Tuning a nanobody against a Nocardia ester cyclase

The target is an ester cyclase from Nocardia, possibly a single domain of it: MQQEQNKATFKLLHDVVGTGDTELISKTIHEITQPDAILNVPFPVDHPGAAGLEQIMRAFVTGYPDIKLDVVDMIAEGDKVVGRTVVTGTNDGAFLGRPATGKAVRYNEIFIMRFTDGRIAEVWGVADTLTQLIQLGVVTL

The starting binder is a nanobody: EVQLVESGGGLVQTGDSLRLSCAASGSDFSFESRAWFRQAPGKQRELVARVYREDRIFYADFAKVRFTISRDTAKQTVYLQMSSLRPEDTAVYYCAVNEKLRLYWGQGTQVTVSS

Modelled complex:
Amino acid sequence: MQQEQNKATFKLLHDVVGTGDTELISKTIHEITQPDAILNVPFPVDHPGAAGLEQIMRAFVTGYPDIKLDVVDMIAEGDKVVGRTVVTGTNDGAFLGRPATGKAVRYNEIFIMRFTDGRIAEVWGVADTLTQLIQLGVVTL
Amino acid sequence: EVQLVESGGGLVQTGDSLRLSCAASGSDFSFESRAWFRQAPGKQRELVARVYREDRIFYADFAKVRFTISRDTAKQTVYLQMSSLRPEDTAVYYCAVNEKLRLYWGQGTQVTVSS
Repeated sequence: MQQEQNKATFKLLHDVVGTGDTELISKTIHEITQPDAILNVPFPVDHPGAAGLEQIMRAFVTGYPDIKLDVVDMIAEGDKVVGRTVVTGTNDGAFLGRPATGKAVRYNEIFIMRFTDGRIAEVWGVADTLTQLIQLGVVTL
Repeated sequence: EVQLVESGGGLVQTGDSLRLSCAASGSDFSFESRAWFRQAPGKQRELVARVYREDRIFYADFAKVRFTISRDTAKQTVYLQMSSLRPEDTAVYYCAVNEKLRLYWGQGTQVTVSS
């Protein structure tokens, strides 16, 4: 029951970002995330908790107005959910201080979320940023 | 083979309107993301507007008020309606499509706005 609800919450976060509706994204993140949640994430954040998670998701929506976060696999054990997400989008806006490229991306992420009382309490994860940056033409191997 | 052909450019006066068209062929782009970019002399090519696969629309700040992007999926054609044109809108306008992580460009159509 609780593990299935935690998986549903993990998916809800990713689905709501894909709407591009910043009001809905903000409301949802603050409802499902502990205000003091710990964010061990590969993105710059200025705040812990829901505010930090919202900052990250807004940066992605700004850089990729058509972003989709397709959760393709989830495993739950105890109070944790691990999910693999395929990220797609078109870099039409500025992203992390770099100008838009107009190029599309498709890459994997893996994130672990720990839940308390049905809300996100801690996040760890990695994103295939190398593939992303190659697709944007920022990095050439 | 993918082909994008822009048309509708020309010389116009400040305050005029102009409608650009871009027809796509060589693949089925009926639902692909379609965009307009522009490049003024000596400047980098910049996004003007995009219509995404789900029909959401994105405009660059300079275009939000004066330009409208639309498409006719049956004709595989994307349009840019430009109004209240100004001399700083003078540029070559390119249409673009993203397909399978590739960005394809048309040859461009010149828009010149005289004072």

The site combines the target's loop residues Pro65, Asp66, Asp92 and Pro99 to Thr101 with strand residues Thr90 and Gly102 to Arg106, plus Gln135 on a helix. Nanobody numbering is sequential. All structures and binding outcomes here are computed, not measured. Each candidate mutates the baseline, the best design so far.

We begin with the binder's Phe58 to Ser, in CDR2, where the ring rests against the target's Pro65 and Asp92. The thing to know about this mutation is that it weakens the predicted interaction. No reliable pose emerges, so the cause is unclear, though serine may simply be too short here.

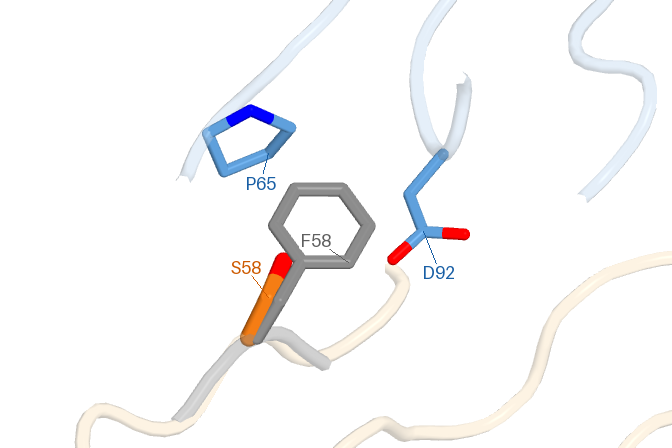
Phe58 to Ser beside the target's Pro65 and Asp92, with the old side chain gray, the new one orange and target residues blue. The close-ups each come from a single predicted structure, whose polar contacts are dashed; the text goes by what most predictions agree on, which may be fewer bonds.

Next come Arg50 to Lys and Asn98 to Leu. The binder's Arg50, in CDR2, touches the target's Thr90 and forms a salt bridge with Asp92. Both it and Asn98, in CDR3, hydrogen-bond to the target's Gly102 backbone. Predicted affinity after the pair: sharply reduced, with no dependable pose. Lysine keeps the charge but offers fewer hydrogen bonds, and leucine's side chain offers none. Either could be responsible.

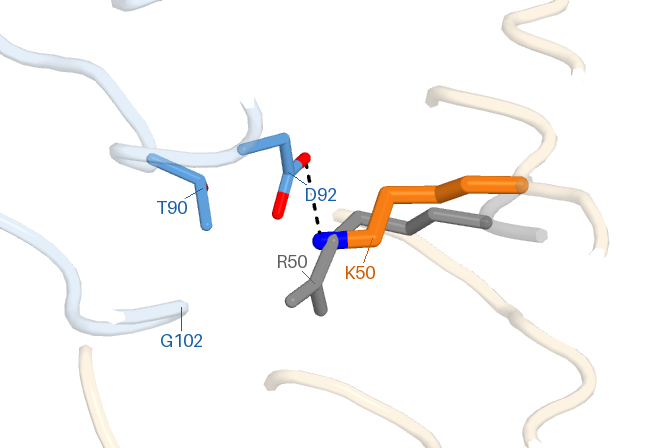
Arg50 to Lys, with the target's Thr90, Asp92 and Gly102.

Another candidate pairs Arg56 to Asp with Leu101 to Arg. The binder's Arg56 hydrogen-bonds to the target's Pro65 backbone, while Leu101 lies against the target's Ala104, Val105 and Arg106. Relative to the baseline, the modelled association is much weaker. The pose is uncertain, but each mutation could put like charges together, near the target's Asp66 and Arg106 respectively.

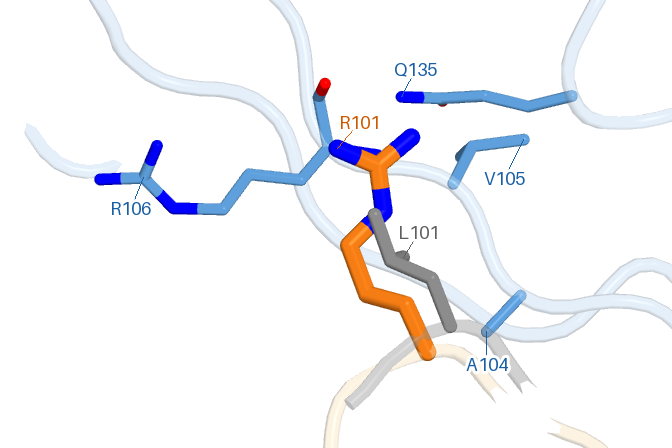
Leu101 to Arg, overlaid on the baseline pose, with the target's Ala104, Val105, Arg106 and Gln135.

Tyr52 to Glu replaces a CDR2 ring that touches the target's Pro65 and Asp66 and hydrogen-bonds to Asp92. This mutation greatly weakens the predicted interaction, and the binder finds no convincing placement. Glutamate probably suffers both from losing the ring and from bringing negative charge between two aspartates.

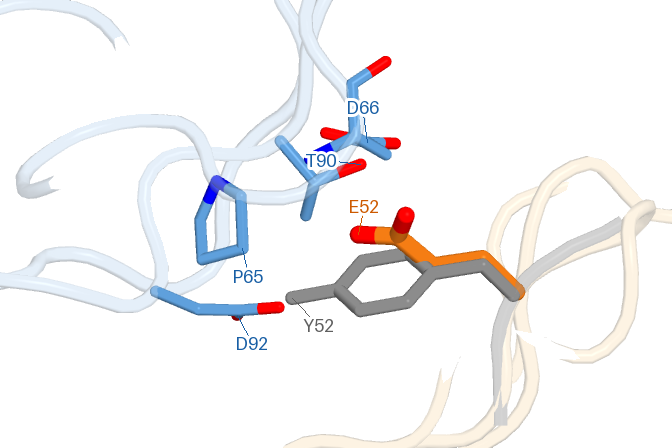
Tyr52 to Glu, overlaid on the baseline pose, with the target's Pro65, Asp66, Thr90 and Asp92.

Phe58 to His and Leu101 to Ala alter the binder residues covering the target's Pro65 and Asp92, and Ala104 to Arg106, respectively. Expected affinity: far lower, with the pose unresolved. Alanine would leave much of the strand uncovered, but its effect cannot be separated from histidine's.

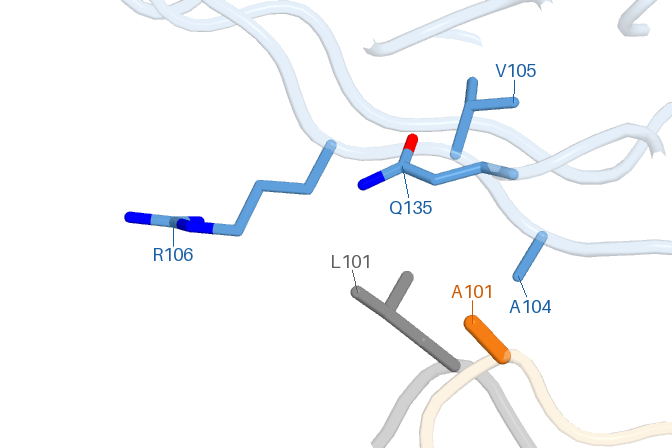
Leu101 to Ala, with the target's Ala104, Val105, Arg106 and Gln135.

Ser30 to Pro, in CDR1, and Lys100 to Asp, in CDR3, change binder residues with no consistent target contact. Against the baseline, they strengthen the predicted association, and both are carried forward. Neither new residue makes a steady contact either. Proline might stiffen its loop and aspartate might suit nearby positive charge, but neither can claim the credit alone.

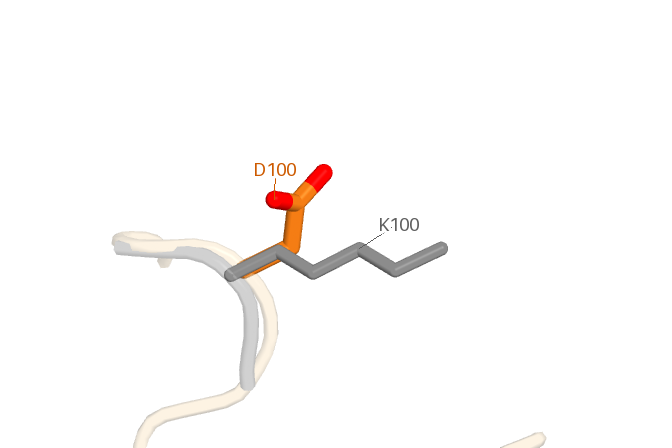
Lys100 to Asp, with no target residue close enough to draw.

Glu54 to Gly removes a CDR2 side chain that only grazes the target's Lys68. The thing to know is that the modelled interaction weakens. Glycine makes no lasting contact, and the binder's Asn98 slips off the target's Ala104. A floppier loop or a lost attraction to the lysine could be the cause.

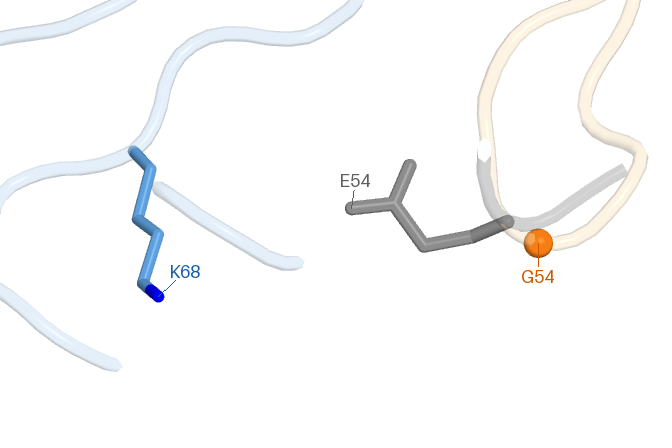
Glu54 to Gly, with the target's Lys68.

Asn98 to Tyr changes the binder residue that bonds to the target's Gly102 backbone and, in this baseline, touches Ala104. Predicted affinity: greatly reduced, with no trustworthy pose. The large ring probably cannot reproduce the short amide's hydrogen bond.

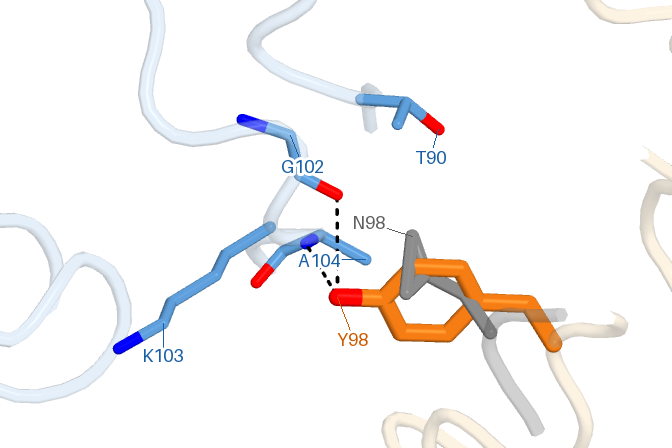
Asn98 to Tyr, with the target's Thr90, Gly102, Lys103 and Ala104.

Arg102 to Asp reverses a charge in the binder's CDR3, at a position with no steady target contact. Compared with the baseline, the computed association is stronger, so the mutation stays. Asp102 makes no stable contact itself, but the binder's Asp100 now forms a salt bridge with the target's Arg106, and its Leu103 settles on the target's Gly102 and Lys103. Meanwhile, the binder's Asn98 leaves Ala104, and its Arg56 loses a bond to the target's Thr19 backbone. A more negative loop plausibly sits better along this positively charged strand.

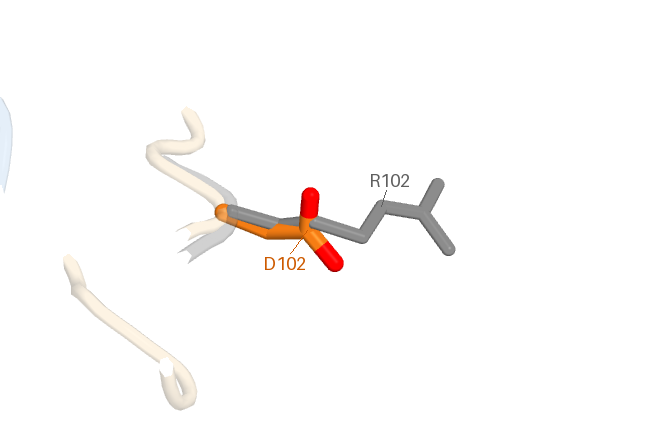
Arg102 to Asp, with no target residue near enough to show.

Asp100 to His and Leu101 to Ile change the binder's partner for the target's Arg106 and its cover over Ala104 to Arg106. Together they weaken the predicted interaction greatly, leaving no credible pose. Histidine gives up the negative charge, and isoleucine branches closer to the backbone than leucine, so either might spoil the fit.

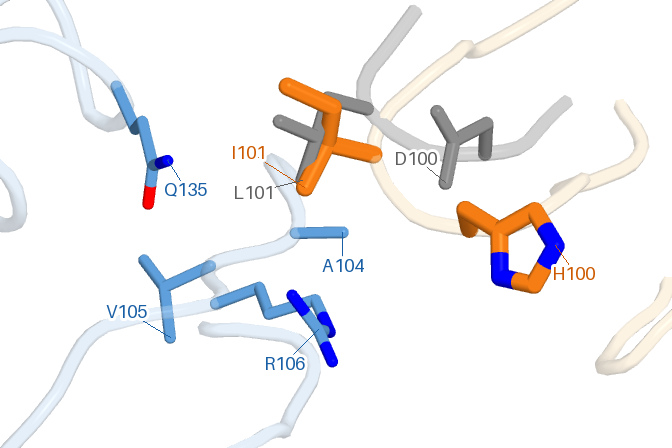
Asp100 to His and Leu101 to Ile, with the target's Ala104, Val105, Arg106 and Gln135.

Arg50 to Leu tests on its own the binder residue that links the target's Thr90, Asp92 and Gly102. Modelled affinity: much lower, and the pose is unreliable. Leucine can supply neither the salt bridge nor the backbone hydrogen bond, which likely explains the drop.

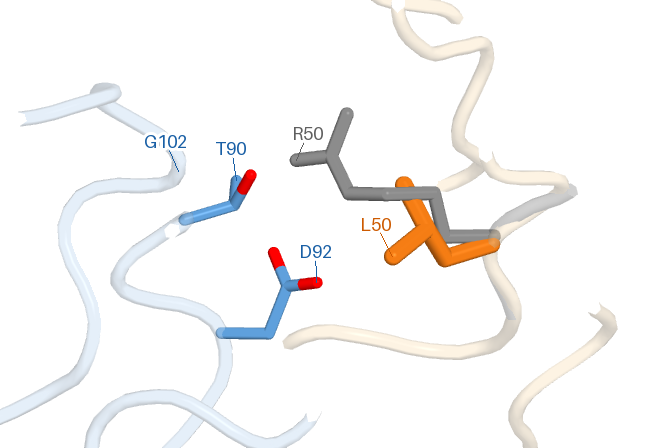
Arg50 to Leu, overlaid on the baseline pose, with the target's Thr90, Asp92 and Gly102.

Arg50 to His puts a polar ring at those same contacts. Relative to the baseline, the predicted association is far weaker, again without a settled pose. Histidine is shorter and mostly neutral, suggesting that the target's Asp92 calls for arginine's reach and charge.

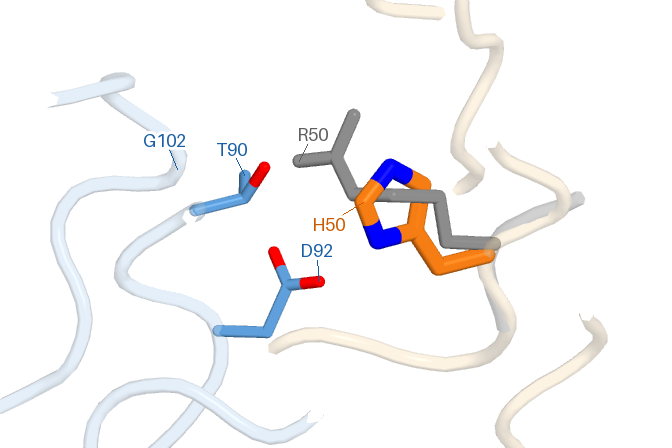
Arg50 to His, overlaid on the baseline pose, with the target's Thr90, Asp92 and Gly102.

Asn98 to Arg returns to the binder's hydrogen bond with the target's Gly102 backbone. This mutation is predicted to weaken the interaction greatly. Arginine lies against the target's Thr90 and Ala104 without making that bond. The binder's Phe37 and Leu103 both lose the target's Gly102, and Leu103 also loses Lys103. The long side chain seems to push the surfaces out of register.

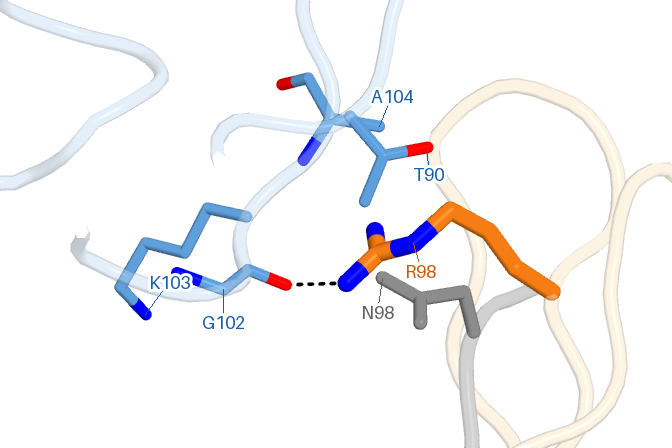
Asn98 to Arg, with the target's Thr90, Gly102, Lys103 and Ala104.

Phe58 to Asn revisits the binder's ring over the target's Pro65 and Asp92. Predicted affinity: greatly improved, making this the new baseline. Asparagine only brushes those residues. The binder's Tyr52 switches its hydrogen bond from the target's Asp92 to Asp66, and Arg56 releases the Pro65 backbone. Removing the ring may let CDR2 resettle, but serine did not help in the starting design, so small size is not the whole explanation.

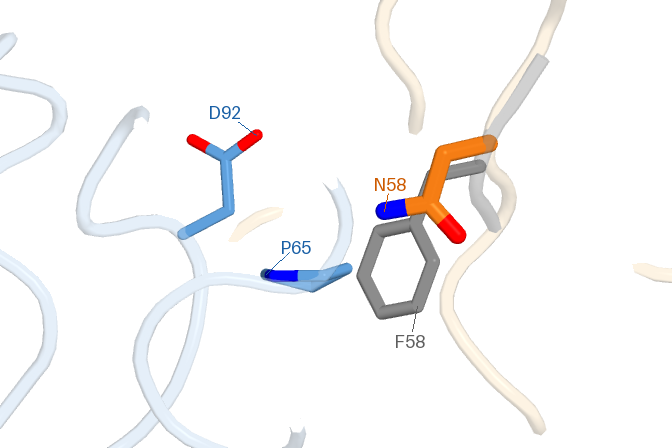
Phe58 to Asn, with the target's Pro65 and Asp92.

Tyr52 to Asn shortens the binder side chain that now leans on and hydrogen-bonds to the target's Asp66. Against the baseline, the modelled association weakens. Asparagine holds no steady contact, although the binder's Arg50 picks up the target's Thr90 and its Leu101 picks up Gln135. Like glutamate, it probably lacks tyrosine's reach and broad surface.

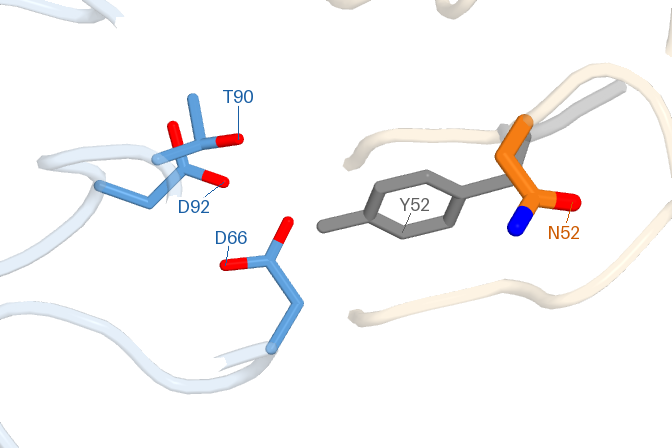
Tyr52 to Asn, with the target's Asp66, Thr90 and Asp92.

Leu103 to Met alters the binder's contact with the target's Gly102 and Lys103. The thing to know here is that the predicted interaction weakens. Methionine keeps only Gly102. The binder's Arg50 gains Thr90 and a bond to the Gly102 backbone, but Tyr52 trades its Asp66 bond for contact with Pro65, and the binder's Gln44 leaves the target's Pro99. Leucine's branched shape may hold the arrangement better.

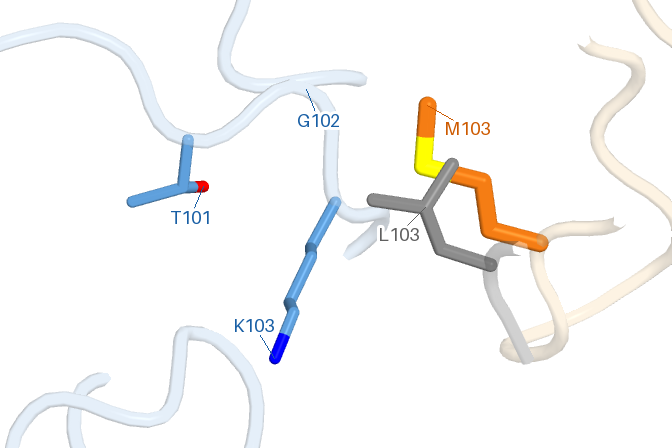
Leu103 to Met, with the target's Thr101, Gly102 and Lys103.

Asn98 to Thr and Leu103 to Lys change two binder residues that meet the target's Gly102, by hydrogen bond and by packing. Expected affinity: sharply reduced, with no clear pose. Threonine may fall short of the backbone, and lysine may be repelled by the target's Lys103, but their effects cannot be separated.

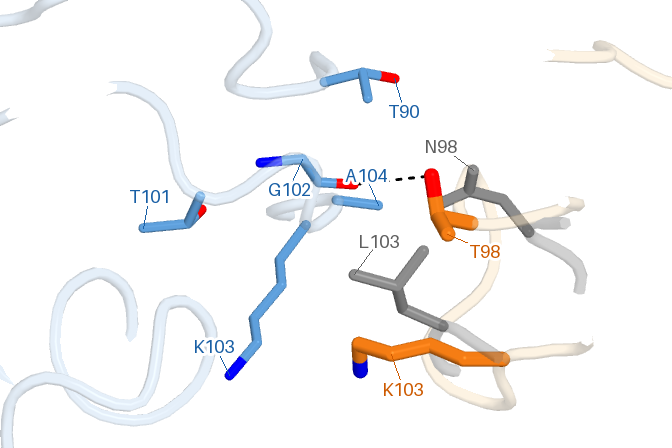
Asn98 to Thr and Leu103 to Lys, with the target's Thr90, Thr101, Gly102, Lys103 and Ala104.

The best design carries Ser30 to Pro, Phe58 to Asn, Lys100 to Asp and Arg102 to Asp. It has a confidently modelled interface and is predicted to bind far better than the start: EVQLVESGGGLVQTGDSLRLSCAASGSDFPFESRAWFRQAPGKQRELVARVYREDRINYADFAKVRFTISRDTAKQTVYLQMSSLRPEDTAVYYCAVNEDLDLYWGQGTQVTVSS

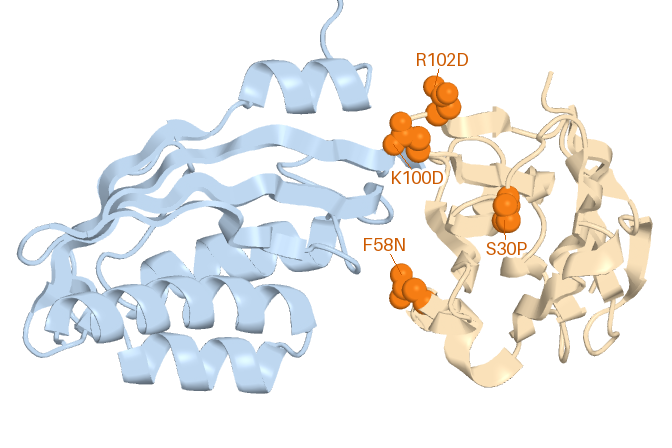
The final complex, with the target pale blue, the binder pale orange and the changed side chains as orange spheres.

On the target's acidic loops, the predictions favor binder Arg50 paired with Asp92, Tyr52 reaching Asp66, and asparagine at neighboring position 58. Along the target's strand, they favor binder Asn98 bonded to the Gly102 backbone, Leu101 over Ala104 to Arg106, and Leu103 against Gly102 and Lys103, though Leu101 was only ever changed alongside other residues. Acidic residues at binder positions 100 and 102 appear to suit this basic stretch, with Asp100 meeting Arg106. The framework's Phe37, Gln44 and Leu47, all untested, rest on the target's Gly102, Pro99 and Asp92 respectively.

The predictions argue against replacing the binder's Arg50, shrinking Tyr52 or making it acidic, and adding bulk at 98. They also disfavor glycine at 54, serine at 58 and methionine at 103. Positions with little direct contact still deserve attention, since the modelled gains here involve residues that end up touching the target lightly or not at all.